Researcher: The starting design is a nanobody against a putative basic proline-rich protein from Microthrix, possibly a single domain of it.

Target: MAELNVLAARVDLRVGAAGSLKAKRAALRPLLDRLANRKELSVAEIDHQDSWQLACLGLAVVATTPGRCQELMDSAERMVWSRPEIEVLGFTTWWLETD

Nanobody: DVQLQASGGGSVQAGGSLRLSCVASQNIFGSHATGWYRQVPGSQRERVALIGRSFIEYAGSVEGRFTISRDNAKNSIYLQMNNLKPEDSAVYYCRAVDGRSYWGQGTQVTVSS

The predicted pose of the binder on its target:
């Protein structure tokens, strides 16, 4: 029986010198767009929508093997770290249990 | 709590080499991106090198001269610094991230012209 492999992440971010919600959203948009363009990756802003500087992203990947899930998540992490205007405060992953 | 201890700094002449080490009290370096930062007094810390599970990135000013590596069995990351220049003089800090961010206490690197 094929197993469902889902790896999830919570990513806590600070957008540097943002002085408004509009400035924060403009700094985050390129990252969110790049993540959302990955067909095997789901991304959402899951907290701090009203904060000028803080953001929290939820990520999930699904694949046919655990190794592929990890590769997809590693690629997402690289994208997150590649944005100089965004500080990574925390990055937590876990496997979702499937019955 | 995770503690990080950086070591291996010192004084060297320009063109010389140093190897920095950072030891964690727990297995933390293998999960997410981790790396080395440096700070000159009066300035903000700058990222020098980053190592993730499947990628490595360097600041442009050190690329080709510095090499980051990781030994998960020893809960350690390293920074091999070759062809050092006076502008590399700084306090070097290691950093790890999981559900939160952890910093080492720093180790001084001084490069004489």
């Amino acid at each position: 029986m094929a197993e469902l492999n889902v790896l999830a992440a919570r990513v806590d971010l600070r957008v540097g010198a943002a002085g408004s919600l509009k400035a924060k959203r403009a700094a985050l948009r390129p990252l969110l767009d790049r993540l959302a363009n990955r067909k095997e990756l789901s991304v959402a802003e899951i907290d701090h929508q009203d904060s000028w500087q803080l953001a929290c992203l939820g990520l999930a990947v699904v694949a046919t093997t655990p190794g592929r899930c990890q590769e997809l998540m590693d690629s997402a992490e690289r994208m997150v770290w590649s944005r100089p205007e965004i500080e990574v405060l925390g990055f937590t992953t876990w496997w979702l249990e499937t019955d | 709590d995770v503690q990080l201890q950086a070591s291996g700094g010192g004084s060297v002449q320009a063109g010389g080499s140093l190897r920095l080490s950072c030891v964690a009290s727990q297995n933390i370096f293998g999960s997410h991106a981790t790396g080395w930062y440096r700070q000159v007094p009066g300035s903000q810390r700058e990222r020098v090198a980053l190592i993730g599970r499947s990628f490595i990135e360097y600041a442009g000013s050190v690329e080709g001269r510095f090499t980051i590596s990781r030994d998960n069995a020893k809960n350690s990351i390293y920074l091999q610094m070759n062809n050092l220049k006076p502008e590399d003089s700084a306090v070097y800090y290691c950093r790890a991230v999981d559900g939160r961010s952890y910093w080492g206490q720093g180790t001084q690197v001084t490069v004489s012209s």

How does it sit, numbering each chain sequentially rather than by an antibody scheme?

Modeller: It covers a helix and a neighbouring strand. On the target helix, Trp81 meets the binder's Ala33, Leu50 and Val97, while Asp74 and Arg78 form salt bridges with binder Arg53 and Glu57. Binder His32 hydrogen-bonds to target Glu77 and Phe91. From CDR3, Arg95 and Asp98 bond to the target strand's backbone at Val88 and Phe91. All structures and binding effects here are computed, and would need experiments to confirm them.

Researcher: What happens with A33P, V97L and D98R?

Modeller: Ala33 and Val97 flank target Trp81, and the backbones of Ala33 and Asp98 bond to target Glu77 and Phe91. The combination is a large predicted loss, with no reliable placement of the nanobody. Proline lacks an amide hydrogen, so it may break the Glu77 bond, though the three effects can't be separated.

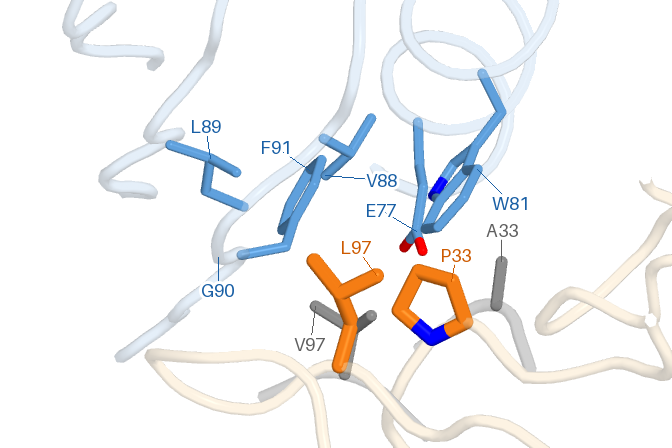
V97L and A33P overlaid on the reference near target Glu77 and Trp81, with old side chains gray, new ones orange and target residues blue. Each close-up shows one of several predicted models, with close polar atoms joined by dashes; a bond that most other predictions lack is treated as absent in the text.

Researcher: And R53Q, S54R and S101D?

Modeller: In CDR2, Arg53 lies against target Gln70 and pairs with Asp74. Ser54 and Ser101 only graze target Asp74 and Leu89, respectively. This design is predicted to be very harmful, and its pose is uncertain. Neutral glutamine cannot keep the salt bridge, which may contribute.

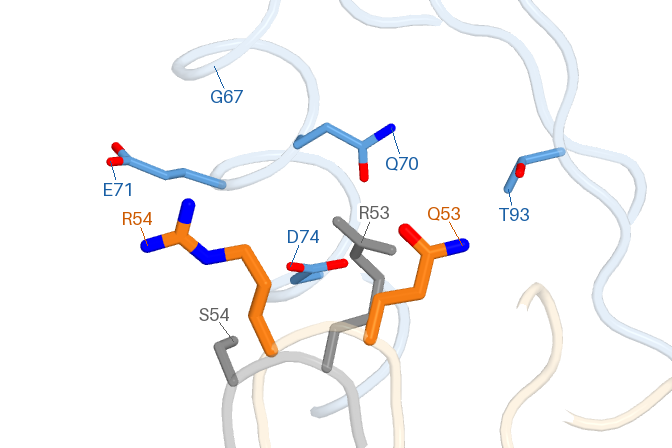
S54R and R53Q near target Gln70, Glu71 and Asp74.

Researcher: What about R53L, F55I and S101G?

Modeller: Besides Arg53's bridge and Ser101's faint contact, this alters Phe55, which rests on target Arg78. Affinity is expected to be sharply reduced, and no convincing complex emerges. The helix may need both the positive charge and the flat ring that CDR2 gives up.

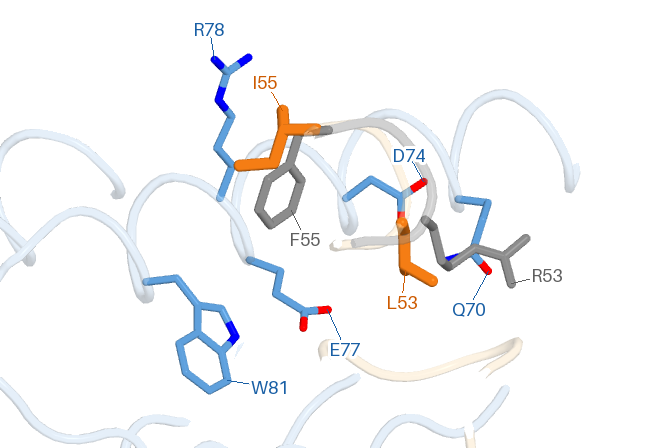
R53L and F55I overlaid near target Asp74, Arg78 and Trp81.

Researcher: How does S54R fare with V97W?

Modeller: Ser54 skims target Asp74, while Val97 fits against target Trp81 and Gly90. The predicted loss is large, leaving no dependable pose. Tryptophan may be too bulky for valine's space between helix and strand, but the arginine could also matter.

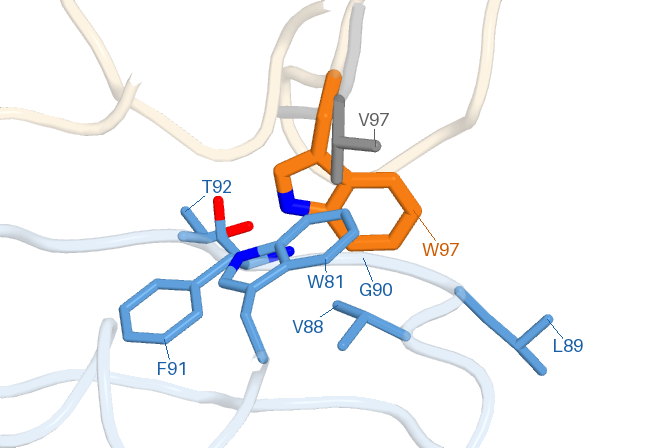
V97W overlaid near target Trp81, Gly90 and Phe91.

Researcher: Suppose the mutations are S31P, A33V and E57P.

Modeller: Ser31 brushes target Glu77, Ala33 contacts target Glu77 and Trp81, and Glu57 pairs with target Arg78. Together they are predicted to be strongly harmful. With no trustworthy pose, I can only suggest that the prolines distort CDR1 and CDR2, or that valine crowds Trp81.

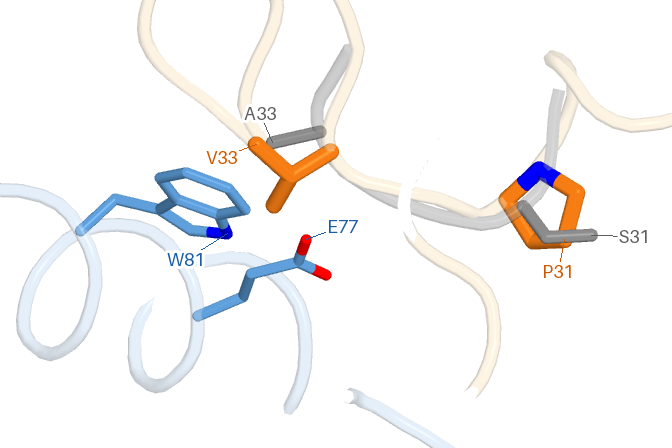
A33V and S31P overlaid near target Glu77 and Trp81.

Researcher: What do L50P and R53F do?

Modeller: Leu50 leans on target Trp81, and Arg53 on target Gln70 and Asp74. Replacing both is expected to reduce affinity greatly, and the binding mode is unresolved. Proline could disturb the strand leading into CDR2, while phenylalanine offers Asp74 no charge.

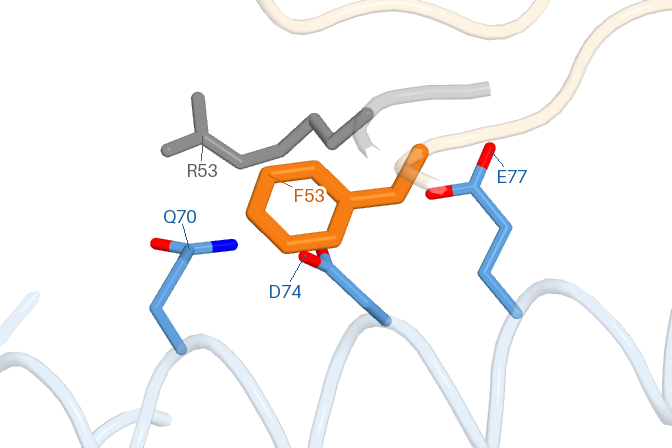
R53F overlaid near target Gln70, Asp74 and Glu77.

Researcher: And S31D, G99S and S101R?

Modeller: All three original residues touch the target lightly: Ser31 at Glu77, Gly99 along Gly90 to Thr92, and Ser101 at Leu89. The result is a large predicted loss without a settled pose, so the starting design remains the reference. Those faint contacts don't explain it, though aspartate might repel Glu77, or CDR3 might need glycine's flexibility.

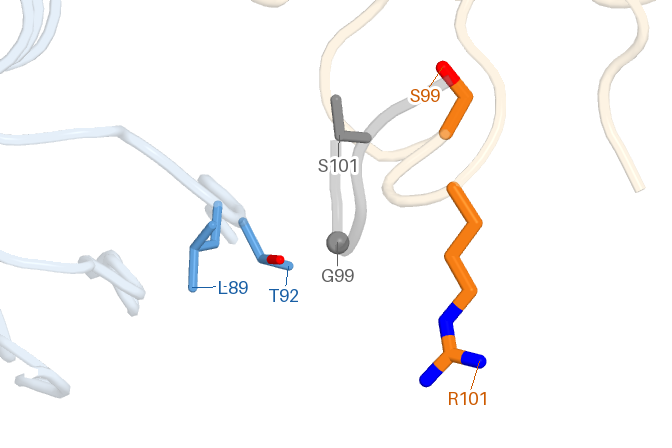
G99S and S101R overlaid near target Leu89 and Thr92.

Researcher: What about D98T with R100S?

Modeller: Asp98 bonds backbone to backbone with target Phe91, and Arg100 grazes target Leu89 and Gly90. This pair is predicted to be helpful and becomes the reference. Thr98 keeps the bond, which needs no particular side chain, and Ser100 just reaches Leu89. Binder Ser54 gains a hydrogen bond to target Asp74, and binder Phe55 meets target Glu77, while His32 loses its Glu77 contacts and its bond to Phe91. The nanobody may be settling toward CDR2, though neither mutation can take sole credit.

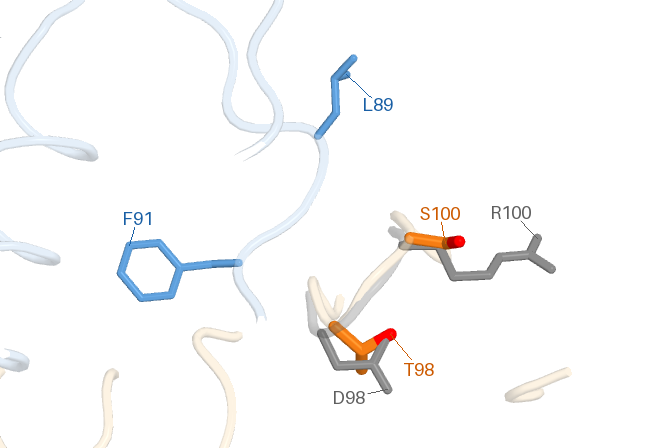
D98T and R100S beside target Leu89 and Phe91.

Researcher: How do E57Y and S101E compare with that?

Modeller: Glu57 bridges to target Arg78, and Ser101 sits at the edge of target Leu89. The design is expected to reduce affinity severely, with no clear docking. Losing the bridge without a compensating contact is one possible cause, but neither mutation is isolated.

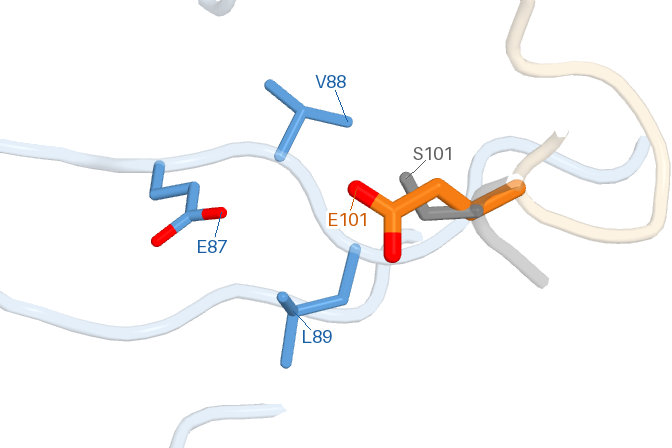
S101E beside target Glu87, Val88 and Leu89.

Researcher: And A33L with F55L?

Modeller: Ala33 sits against target Trp81, and Phe55 covers target Glu77 and Arg78. A large loss is predicted, and no reliable complex forms. Leucine may be too big for the first site and a poor substitute for a flat ring at the second.

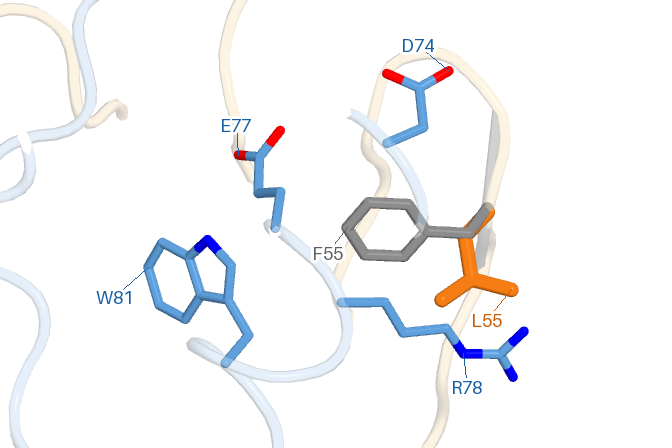
F55L overlaid near target Glu77, Arg78 and Trp81.

Researcher: What comes of F55K, R95S and S100F?

Modeller: Phe55 has those same helix contacts. Arg95 now pairs with target Glu87 as well as bonding to Val88, and Ser100 brushes target Leu89. These mutations are predicted to be very harmful, leaving the placement uncertain. Lysine would put a positive charge beside target Arg78 and remove the ring, a plausible contributor.

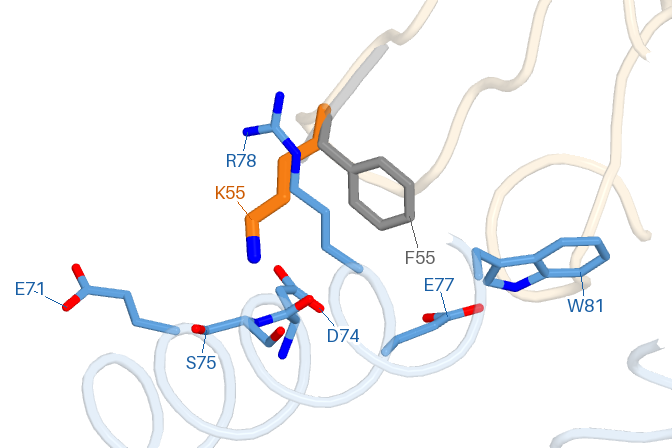
F55K overlaid near target Asp74, Glu77, Arg78 and Trp81.

Researcher: Suppose we take T34S, L50I and R95N.

Modeller: Thr34 has no persistent target contact, Leu50 rests on target Trp81, and Arg95 holds target Glu87 and Val88. This is a predicted gain, and all three carry into the new reference. Ser34 stays out of the interface, Ile50 keeps the Trp81 contact, and Asn95 only grazes that ring. Binder Arg47 and Phe55 now press against Trp81 too, and Arg47 bonds to the backbone of target Ile86. Closer packing around the tryptophan may outweigh the lost arginine contacts.

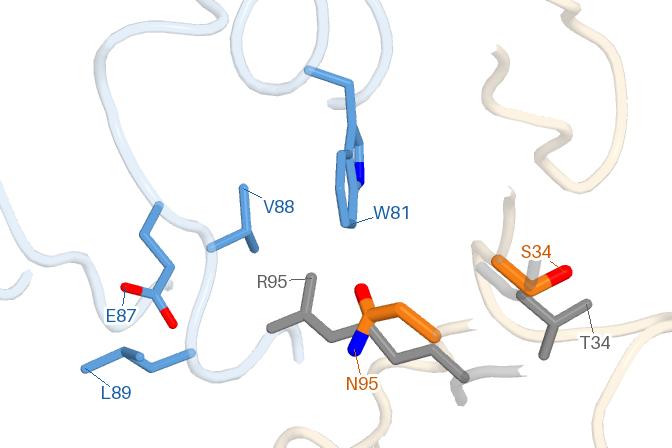
R95N and T34S with target Trp81, Glu87 and Val88.

Researcher: What about N95R and S100R, which restore two starting residues?

Modeller: Asn95 lightly touches target Trp81, as Ser100 does target Leu89 and Gly90. The reversal is predicted to be harmful, so the reference stands. Arg95 regains its bond to target Val88 and Arg100 skims Leu89, but binder Ser101 loses the backbone bond and packing it has with Leu89 in the reference. That looser hold on the strand may be the cost.

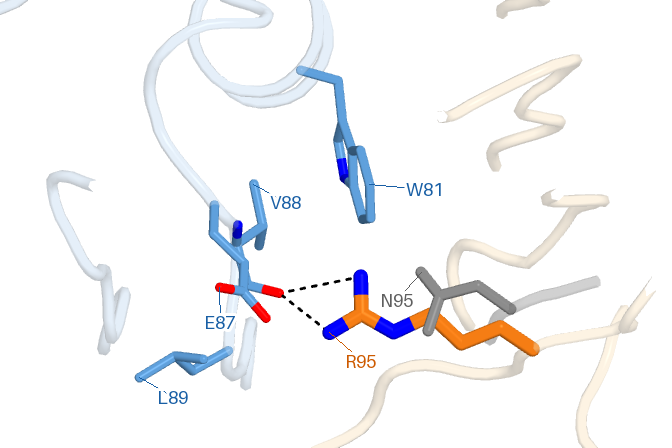
N95R near target Trp81, Glu87 and Val88.

Researcher: And E57W, N95R and S101E?

Modeller: Glu57 pairs with target Arg78, Asn95 grazes target Trp81, and Ser101 holds target Leu89. This design is expected to enhance affinity and becomes the reference. Trp57 lies against target Ser82 and Pro84, at the helix's end. Arg95 forms a salt bridge with target Glu87 and bonds to Val88's backbone, while Glu101 only brushes target Arg14 and Leu89. In the binder framework, Tyr37 gains a hydrogen bond to Glu87, and Arg47 one to target Arg83's backbone.

The broad ring and the partners for Glu87 probably repay the lost contacts. N95R and S101E each appeared in a losing design, so sharing in a loss doesn't rule a mutation out.

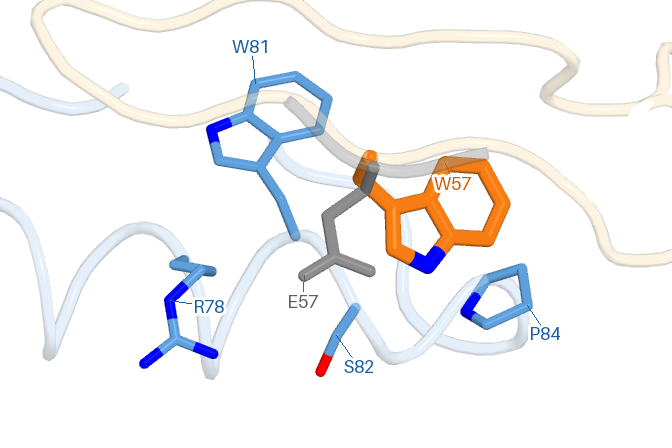
E57W near target Arg78, Trp81, Ser82 and Pro84.

Researcher: How do F55K, V97W and G99T fare?

Modeller: Phe55 spans target Glu77, Arg78 and Trp81, Val97 meets target Trp81 and Gly90, and Gly99 skims the strand. The predicted loss is large, with no credible pose. F55K and V97W have now each accompanied two such losses, suggesting that the surroundings of Trp81 tolerate these changes in charge and bulk poorly.

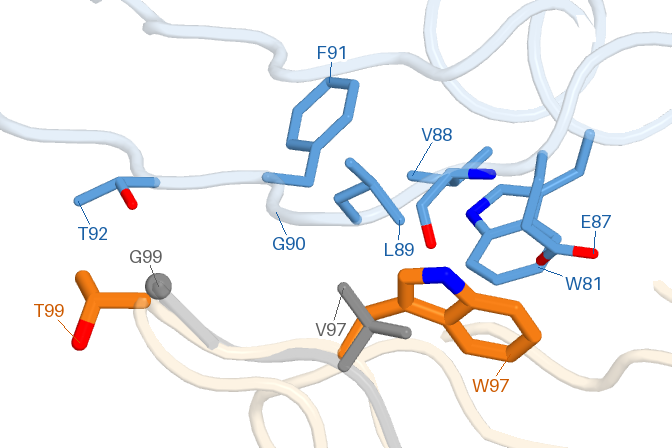
V97W and G99T overlaid near target Trp81, Gly90 and Thr92.

Researcher: What happens with R53I, S54R and G99A?

Modeller: Arg53 contacts target Gln70 and Asp74, Ser54 hydrogen-bonds to that same aspartate, and Gly99 lightly touches the strand. The set is predicted to be strongly harmful. Arg54 takes over the Gln70 contact and the Asp74 bridge, but Ile53 and Ala99 make no lasting contact. Binder Glu101 gains a bridge to target Arg14 and packing on Leu89, yet binder Ala33, Trp57 and Val97 lose their packing on target Trp81, Pro84 and Gly90, respectively. Moving the arginine may shift the nanobody, at a cost that new salt bridges don't cover.

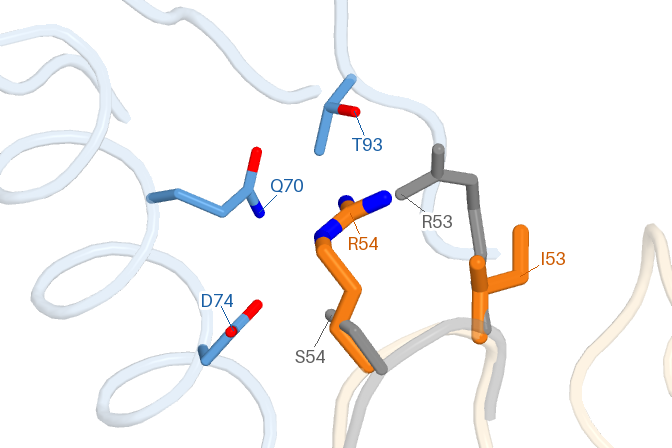
S54R and R53I near target Gln70 and Asp74, with the reference laid onto the new pose.

Researcher: Which design is best overall?

Modeller: The one carrying T34S, L50I, E57W, D98T, R100S and S101E, with Arg95 restored. It is a large predicted gain over the start, and its interface is modelled with confidence.

Its sequence: DVQLQASGGGSVQAGGSLRLSCVASQNIFGSHASGWYRQVPGSQRERVAIIGRSFIWYAGSVEGRFTISRDNAKNSIYLQMNNLKPEDSAVYYCRAVTGSEYWGQGTQVTVSS

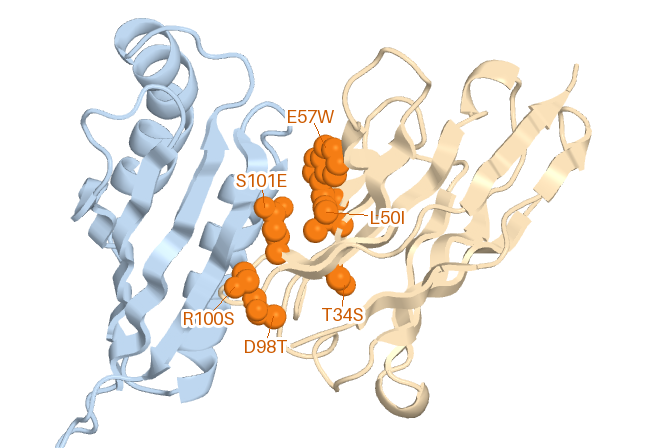
The final complex, with the target pale blue, the binder pale orange and side chains that differ from the start as orange spheres.

Researcher: So what does this target want from a binder?

Modeller: The predictions favor a snug hydrophobic enclosure for target Trp81, made of the binder's small Ala33, aliphatic Ile50 and Val97, and aromatic Phe55, with Trp57 extending over target Ser82 and Pro84. They also favor an arginine and a hydroxyl for each of two target acids: Arg53 and Ser54 for Asp74, and Arg95 and Tyr37 for Glu87, which binder Arg47 also bridges. Exposed target backbone takes hydrogen bonds from Arg47, Arg95 and the main chain of Thr98.

Because the mutations come in groups, the cautions are inferences. The predictions argue against prolines in or beside CDR1 and CDR2, larger residues at binder positions 33, 97 and 99, removing the ring at 55, and removing or relocating the arginine at 53.